# A minibinder against a dinitrogenase iron-molybdenum cofactor biosynthesis protein

## The starting interface

The starting design was a helical minibinder of 63 residues, lying across a mostly loop-built surface of a dinitrogenase iron-molybdenum cofactor biosynthesis protein from Clostridiaceae. All structures were computed, and changes in binding reflect how a structure prediction model rated each variant's interface, not measurement.

Target sequence: MIISVPYENGQIFQHFGRTEQFKIYKTENNKITDSKIVSTNGNGHGALVNILKSLEVSILICGGIGEGAQNALAEKGIQFFGGVSGSADNAVKDYLEGNLNFDAHIKYNHHQDNNHSCTNHVHNCSH

Starting binder: SLMERWLQEFARRLRNSPSPIAAEVMRRVRARPGDYAGLSEEQFMDAVYDEYLAVKRERAAAQ

Modelled complex:
């Protein structure tokens, strides 16, 4: 099984769409057997998801992730666990042990994507 | 404001990896709030992390 993490200096980089690196973990029998750091060089969630697909990643553990990236992952059959922070190595170990703290409903506040005030807080709702 | 709420979320996520880069980004955003007016949360985070990478490059170039 291959797990990926957006990566900066040992830590989970907190914006999937802007990550400059992924750390890629090969796992067998719920243990990490190998890992490597891969540079992204691409922009936007489409290029990043294509990198993950080409590396045969099945699972992404990440922090912040936008709705477009979530949709692209689903189209490629890549499962993600969002809202995770801290050490990349520890997050992968926690996942393999069944102890990962993640947010099952992680996303940016999408109800403001058209007019950003559709919560009825201010007059500028134009829907 | 929504901008300040979202900026605090950016800071909260980086508390496990404190960084002078994050502190400088927060200072720049707060100095020019009009540049972020009207953004969605996703657009705001995109802009904040673009600034993060810009500060990171500036500091690497100063070495």
């Amino acid at each position: 099984m291959i797990i990926s993490v957006p990566y900066e200096n040992g830590q989970i980089f907190q914006h999937f769409g802007r990550t400059e690196q992924f750390k890629i973990y090969k796992t067998e029998n719920n243990k990490i057997t190998d890992s490597k750091i891969v540079s992204t060089n691409g922009n936007g969630h489409g290029a990043l998801v294509n990198i993950l697909k080409s590396l045969e990643v099945s699972i992404l553990i990440c922090g912040g992730i936008g709705e477009g990236a979530q949709n692209a992952l689903a189209e490629k059959g890549i499962q993600f666990f969002g809202g995770v922070s801290g050490s990349a190595d520890n997050a992968v170990k926690d996942y393999l042990e069944g102890n990962l703290n993640f947010d099952a409903h992680i996303k940016y506040n999408h109800h403001q994507d058209n007019n950003h005030s559709c919560t009825n807080h201010v007059h500028n709702c134009s829907h | 404001s929504l901008m300040e709420r979202w900026l605090q979320e950016f800071a909260r996520r980086l508390r496990n990896s404190p960084s002078p880069i994050a502190a400088e980004v927060m200072r720049r955003v707060r100095a020019r709030p009009g540049d972020y007016a009207g953004l969605s949360e996703e657009q705001f985070m995109d802009a904040v992390y673009d600034e993060y990478l810009a500060v990171k490059r500036e500091r690497a170039a100063a070495q």

Binder helix 3 supplied most of the contacts. Near its beginning, Glu41, Glu42 and Met45 lay against target Tyr108. In the middle, Tyr49 rested on target Phe13, Gln14, His15 and Arg18, while Asp46 and Asp50 paired with that arginine. Farther along, Tyr52, Leu53 and Lys56 met a patch containing target Glu8 and Glu20. From helix 1 and the following loop, Arg13, Asn16 and Ser17 reached target Gln14, Ser85 and Gln11, respectively.

Each trial mutated the incumbent, the best design up to that point, and was compared with it.

## Helix 3 and the preceding loop

Trial 1 introduced S40D into the loop before helix 3, and predicted binding was essentially unchanged. The serine had only grazed target Gln112, whereas the aspartate lay against target His110 and hydrogen-bonded to it. This peripheral bond apparently added little, and the starting design remained the incumbent.

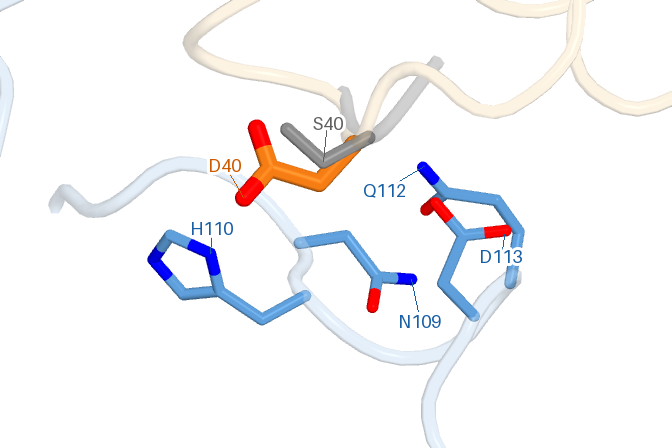
S40D near target His110 and Gln112, with the old side chain in gray, the new one in orange and target residues in blue. Dashes in these pictures mark polar contacts in a single prediction; the text counts only contacts that most of the models share.

Trial 2, E42K/M45K in helix 3, decreased predicted affinity and was set aside. Binder Glu42 had contacted target Gly66 and Tyr108, and Met45 had shared the tyrosine. The lysines could not be placed with confidence. Added positive charge may suit this patch poorly, although neither mutation was tested alone.

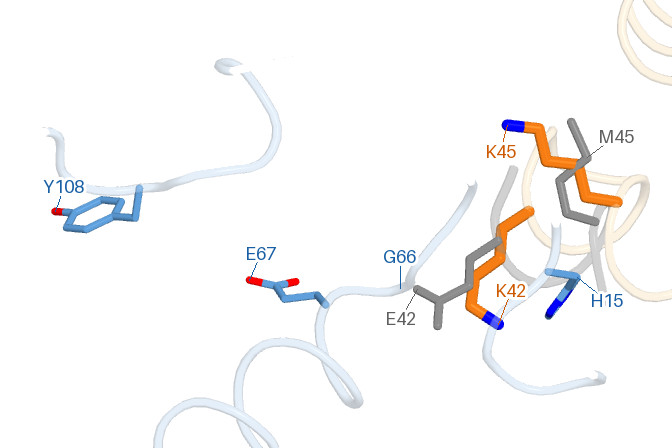
E42K/M45K with target His15, Gly66, Glu67 and Tyr108.

With K56V, late in helix 3, trial 3 was predicted to bind much more weakly. The lysine had formed salt bridges with target Glu8 and Glu20. Valine is short and uncharged and can make neither, a plausible reason why the variant had no reliable pose.

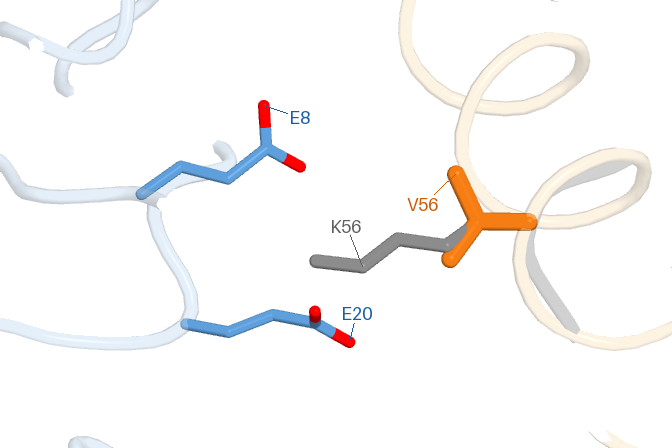
K56V laid onto the earlier design's pose, with target Glu8 and Glu20.

Trial 4 combined G38S/D46E/Y52E and scored far below the incumbent, with its placement uncertain. Binder Gly38, in the loop, had no persistent target contact. In helix 3, Asp46 had engaged target His15 and Arg18, and Tyr52 had rested on target Phe13 while hydrogen-bonding to Glu8. Glutamate at 52 would remove a ring and bring like charges together, but the mutations' effects could not be separated.

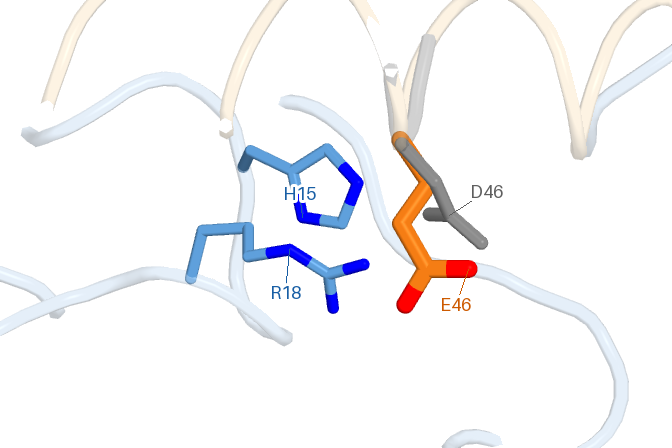
D46E superimposed on the earlier design's pose, beside target His15 and Arg18.

In trial 5, W6Y/L53D sharply reduced predicted binding and left no dependable pose. Binder Trp6 in helix 1 had no regular contact with the target, while Leu53 in helix 3 had lain against target Glu20. Aspartate might repel that glutamate, or the smaller ring at position 6 might disturb the binder's own packing.

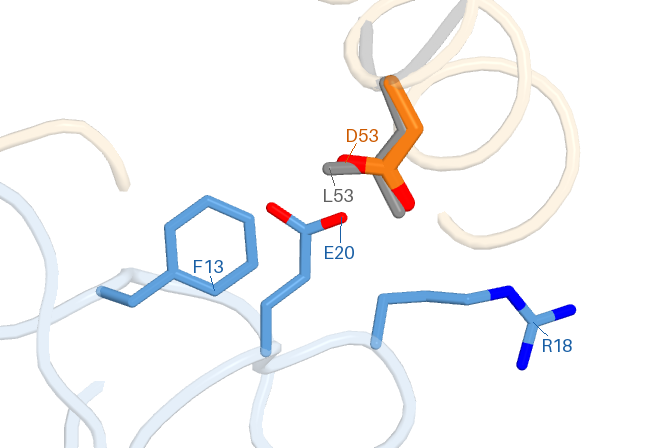
L53D laid onto the earlier design's pose, with target Phe13, Arg18 and Glu20.

Trial 6 made the loop mutation G38Y alone, and predicted affinity fell steeply. The glycine had no steady contact to lose and the variant's position was uncertain, so contacts did not explain the result. Glycine permits backbone angles unfavorable to other residues, and the turn into helix 3 may have relied on this.

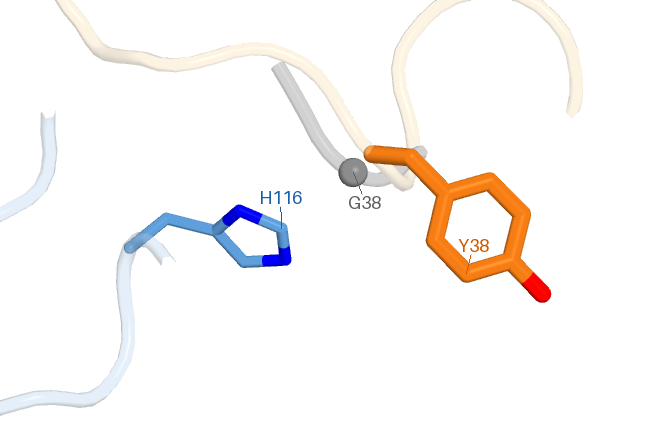
G38Y overlaid on the earlier design's pose, near target His116.

## Helix 1 and the flanks of the interface

R13E/N16D/E41Q, in trial 7, scored far below the incumbent and gave no trustworthy pose. Binder Arg13 in helix 1 had leaned on target Gln14, and Asn16 in the next loop had hydrogen-bonded to target Ser85. Glu41 in helix 3 had contacted target Tyr108 and accepted a hydrogen bond from the Asn109 backbone. Charge changed at all three sites, so no single cause could be assigned.

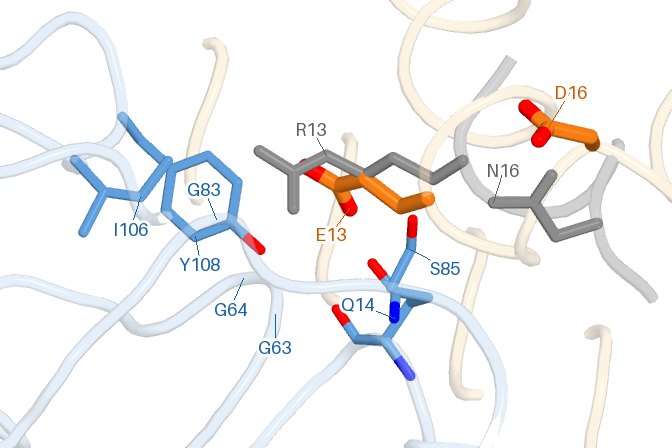
R13E/N16D laid onto the earlier design's pose, with target residues including Gln14, Ser85 and Tyr108.

Trial 8 tested K56R in helix 3, and predicted binding was greatly reduced. Arginine kept the positive charge with which lysine had bridged target Glu8 and Glu20, yet no convincing pose emerged. Taken with the valine result, this suggested that the site depended on lysine's reach and compact tip as well as its charge.

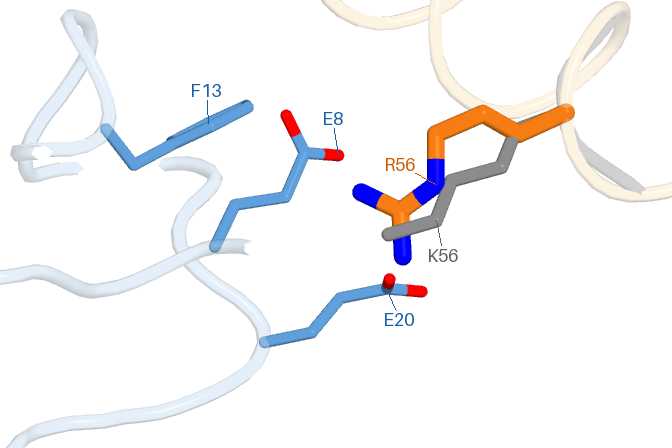
K56R superimposed on the earlier design's pose, with target Glu8, Phe13 and Glu20.

Trial 9 placed L14Y in helix 1, and predicted affinity increased. Leucine had scarcely reached target Gln14, whereas tyrosine packed against it, plausibly because a broad ring offers more surface to a glutamine side chain. The pose shifted, and binder Arg13 gained a hydrogen bond to the Gln14 backbone. Binder Glu41 lost its packing against target Asn109, as did Asp50 against target Arg18. This variant became the incumbent.

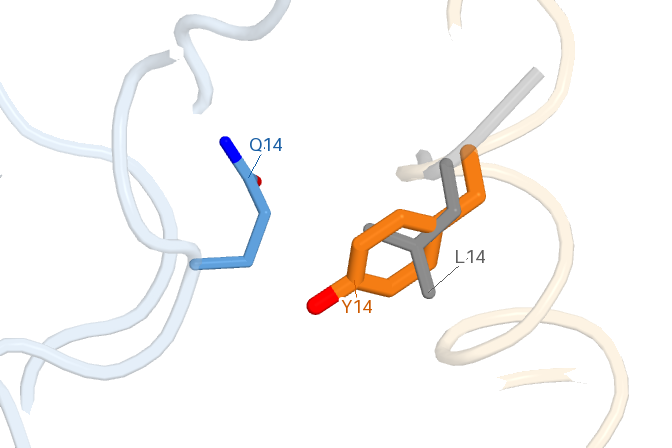
L14Y beside target Gln14.

In trial 10, R5H/R13H in helix 1 improved predicted binding and was carried forward. Position 5 made no lasting target contact with either side chain. Binder His13 still lay against target Gln14 but lacked the arginine's backbone hydrogen bond. Binder Asp50 regained its packing against target Arg18, while Tyr14 lost its packing against Gln14. These mixed changes offered no clear explanation, and neither mutation could be credited alone.

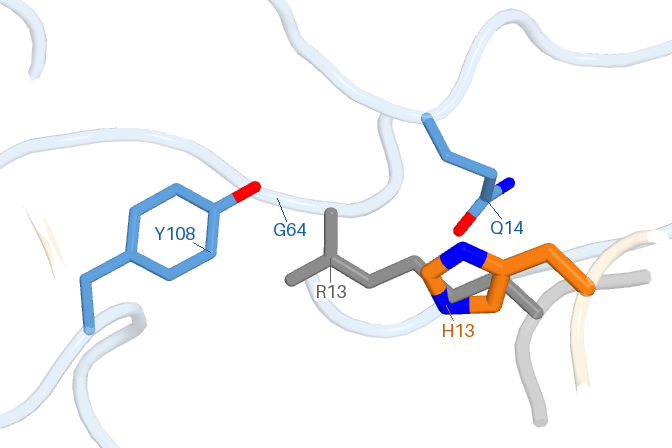
R13H with target Gln14, Gly64 and Tyr108.

## The central face of helix 3 and its surroundings

The variant in trial 11, S17K/E42Y/Y49L, was predicted to bind far more weakly and could not be positioned reliably. Binder Ser17 in the loop had by then only brushed target Gln11, and Glu42 had rested on target Tyr108. Tyr49 had spanned target Phe13, Gln14, His15 and Arg18. Leucine lacks a flat face for that surface, although the larger side chains at 17 and 42 may also have interfered.

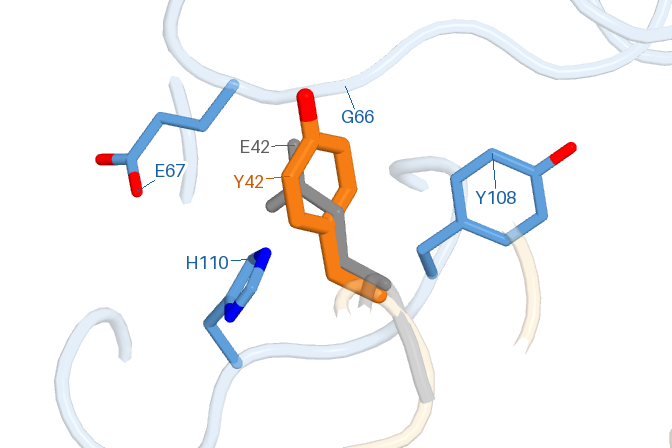
E42Y laid onto the earlier design's pose, with target Gly66, Glu67, Tyr108 and His110.

Trial 12 introduced H13N/M45Q/Y49W, and predicted affinity decreased greatly. In helix 1, Asn13 kept the contact with target Gln14. In helix 3, Gln45 settled against target Tyr108, which methionine had been only skimming, and Trp49 met the same target residues as tyrosine. The contacts therefore did not account for the loss, and an aromatic ring at 49 was evidently no guarantee of a favorable prediction.

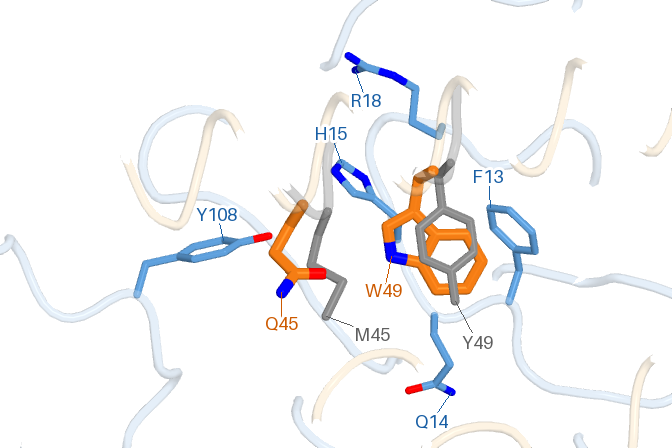
Y49W/M45Q with target Phe13, Gln14, His15, Arg18 and Tyr108.

Trial 13 changed helix 3 with D46E/Y49F/L53P and scored far below the incumbent, without a credible pose. Binder Asp46 had hydrogen-bonded to target His15, Tyr49 had covered the central patch, and Leu53 had contacted target Arg18 and Glu20. Proline tends to break helices and was an obvious suspect, but the longer acid and the missing hydroxyl were not tested separately.

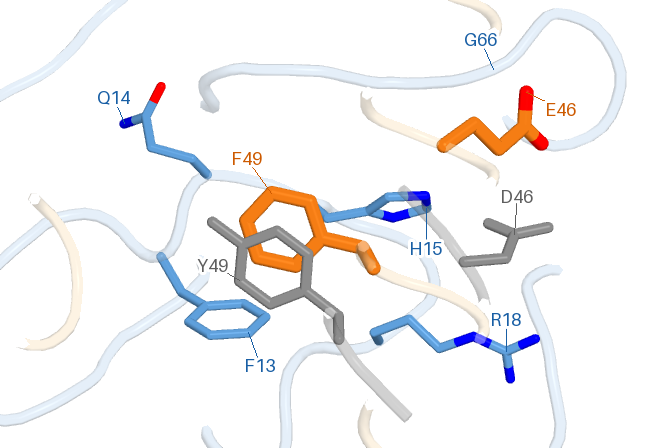
Y49F/D46E with target Phe13, Gln14, His15, Arg18 and Gly66.

Predicted binding dropped sharply with S40Q/M45L in trial 14. Binder Ser40 in the loop had no stable contact in the incumbent, and Met45 in helix 3 had only lightly touched target His15 and Tyr108. With the variant's pose unresolved, these sparse contacts gave little explanation for so large a loss.

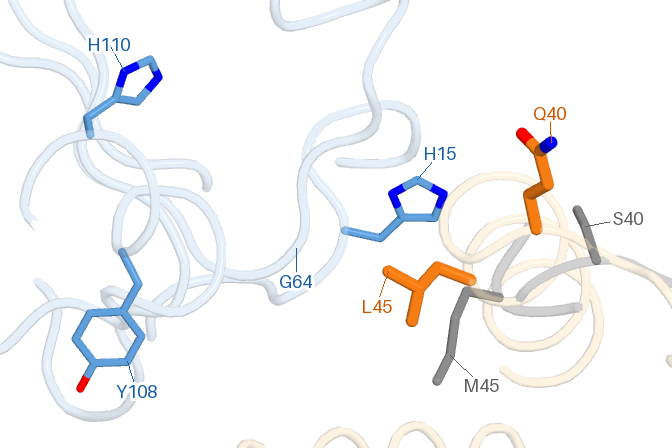
M45L/S40Q with target His15, Gly64, Tyr108 and His110.

Trial 15 made M45E alone, and the variant was predicted to bind much more weakly. A flexible, nonpolar side chain at the edge of target His15 and Tyr108 became a charged one, and no reliable pose remained. In this incumbent, position 45 seemed to matter more than its light contacts implied.

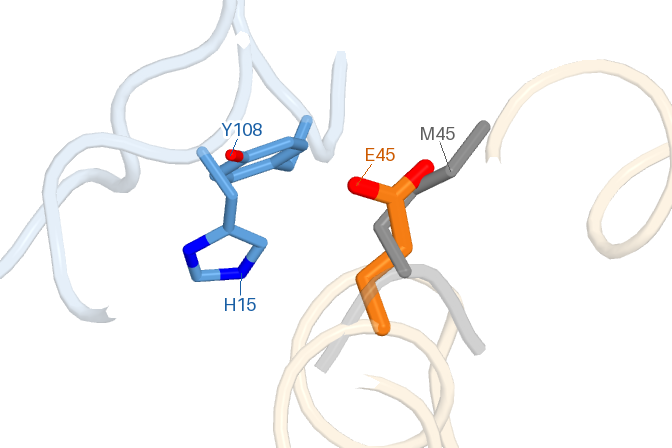
M45E beside target His15 and Tyr108.

Y49E, in trial 16, caused a large decrease in predicted affinity and left the pose in doubt. Glutamate removed the ring that had lain across target Phe13, Gln14, His15 and Arg18. Although an acid could in principle pair with the arginine, this central position appeared to need a broad, uncharged surface.

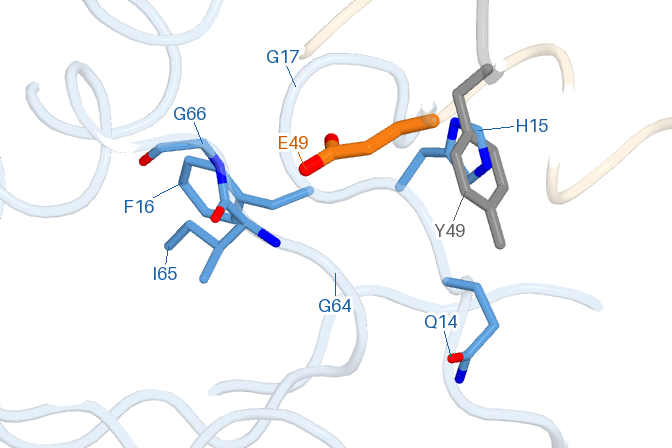
Y49E with target residues including Gln14, His15, Phe16 and Gly64.

Trial 17 tried S40D in the current incumbent, and predicted binding was again about the same. This time neither serine nor aspartate held a contact with the target. The earlier hydrogen bond to target His110 thus seemed incidental, and serine was retained.

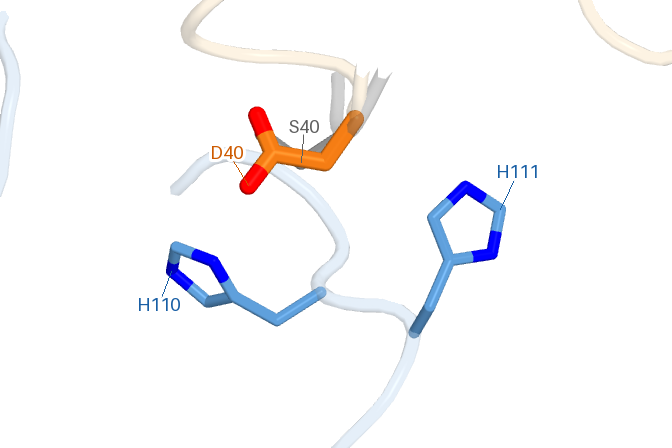
S40D near target His110 and His111.

In trial 18, D46S in helix 3 reduced predicted binding and was not kept. Serine preserved the hydrogen bond to target His15 but lost the contact with target Arg18. The hydrogen bond alone apparently fell short of what aspartate offered, namely a negative charge held next to the arginine.

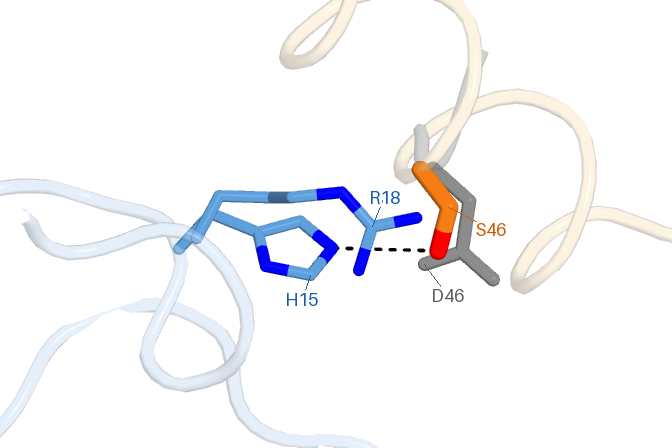
D46S with target His15 and Arg18.

Trial 19 combined H13R/M45E/Y49F, scored above the incumbent and replaced it. In helix 1, the restored Arg13 lay against target Gln14, and Tyr14 regained its contact there. In helix 3, Glu45 packed against target Tyr108, which methionine had only grazed. Phe49 kept target Phe13, Gln14 and His15 but no longer packed against Arg18. Because M45E alone had greatly reduced predicted binding, its effect evidently depended on one or both accompanying mutations. No single mutation could be credited with the gain.

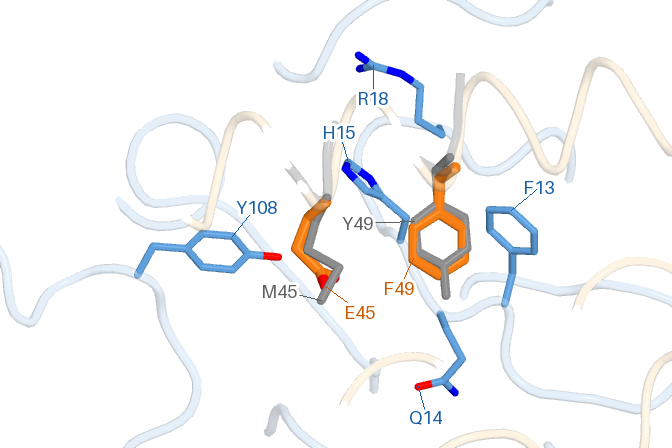
Y49F/M45E with target Phe13, Gln14, His15, Arg18 and Tyr108.

## The interface as a whole

The best design came from trial 19 and differed from the start by R5H/L14Y/M45E/Y49F. It was predicted to bind much more tightly than the starting design, and its modelled interface was confident.

Final binder: SLMEHWLQEFARRYRNSPSPIAAEVMRRVRARPGDYAGLSEEQFEDAVFDEYLAVKRERAAAQ

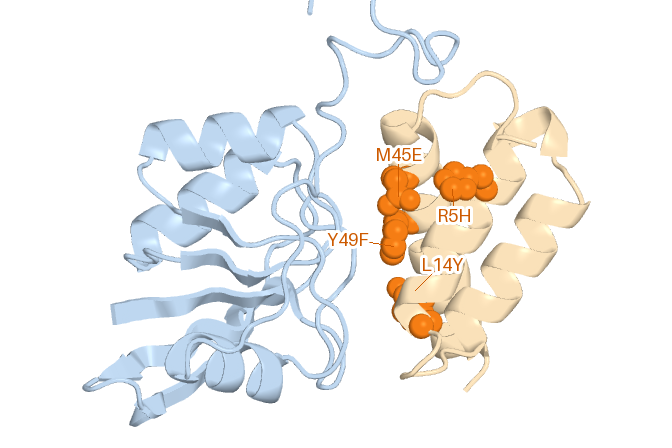
The whole final complex, with the target in pale blue, the binder in pale orange and side chains that differ from the start as orange spheres.

The predictions favored a helix with a phenylalanine or tyrosine at binder position 49, covering target Phe13, Gln14 and His15. Beside it, they favored Asp46, which engaged both target His15 and Arg18, and Lys56, which bridged target Glu8 and Glu20. Binder Asp50 also paired with Arg18, while Tyr52 and Leu53 lined the acidic patch, although none of these three was tested alone.

On the flanks, tyrosine was preferred to leucine at binder position 14, facing target Gln14, and both arginine and histidine at 13 appeared in improved designs. Binder Glu41, Glu42 and Glu45 lay against target Tyr108, but glutamate at 45 was favorable only together with Arg13 and Phe49. Aspartate at loop position 40 made little difference.

The predictions argued against valine or even arginine at 56, glutamate at 49, serine at 46 and tyrosine in place of Gly38. More tentatively, since these occurred only in combinations, they disfavored glutamate at 46 or 52, aspartate or proline at 53, leucine or tryptophan at 49, and lysines facing target Tyr108.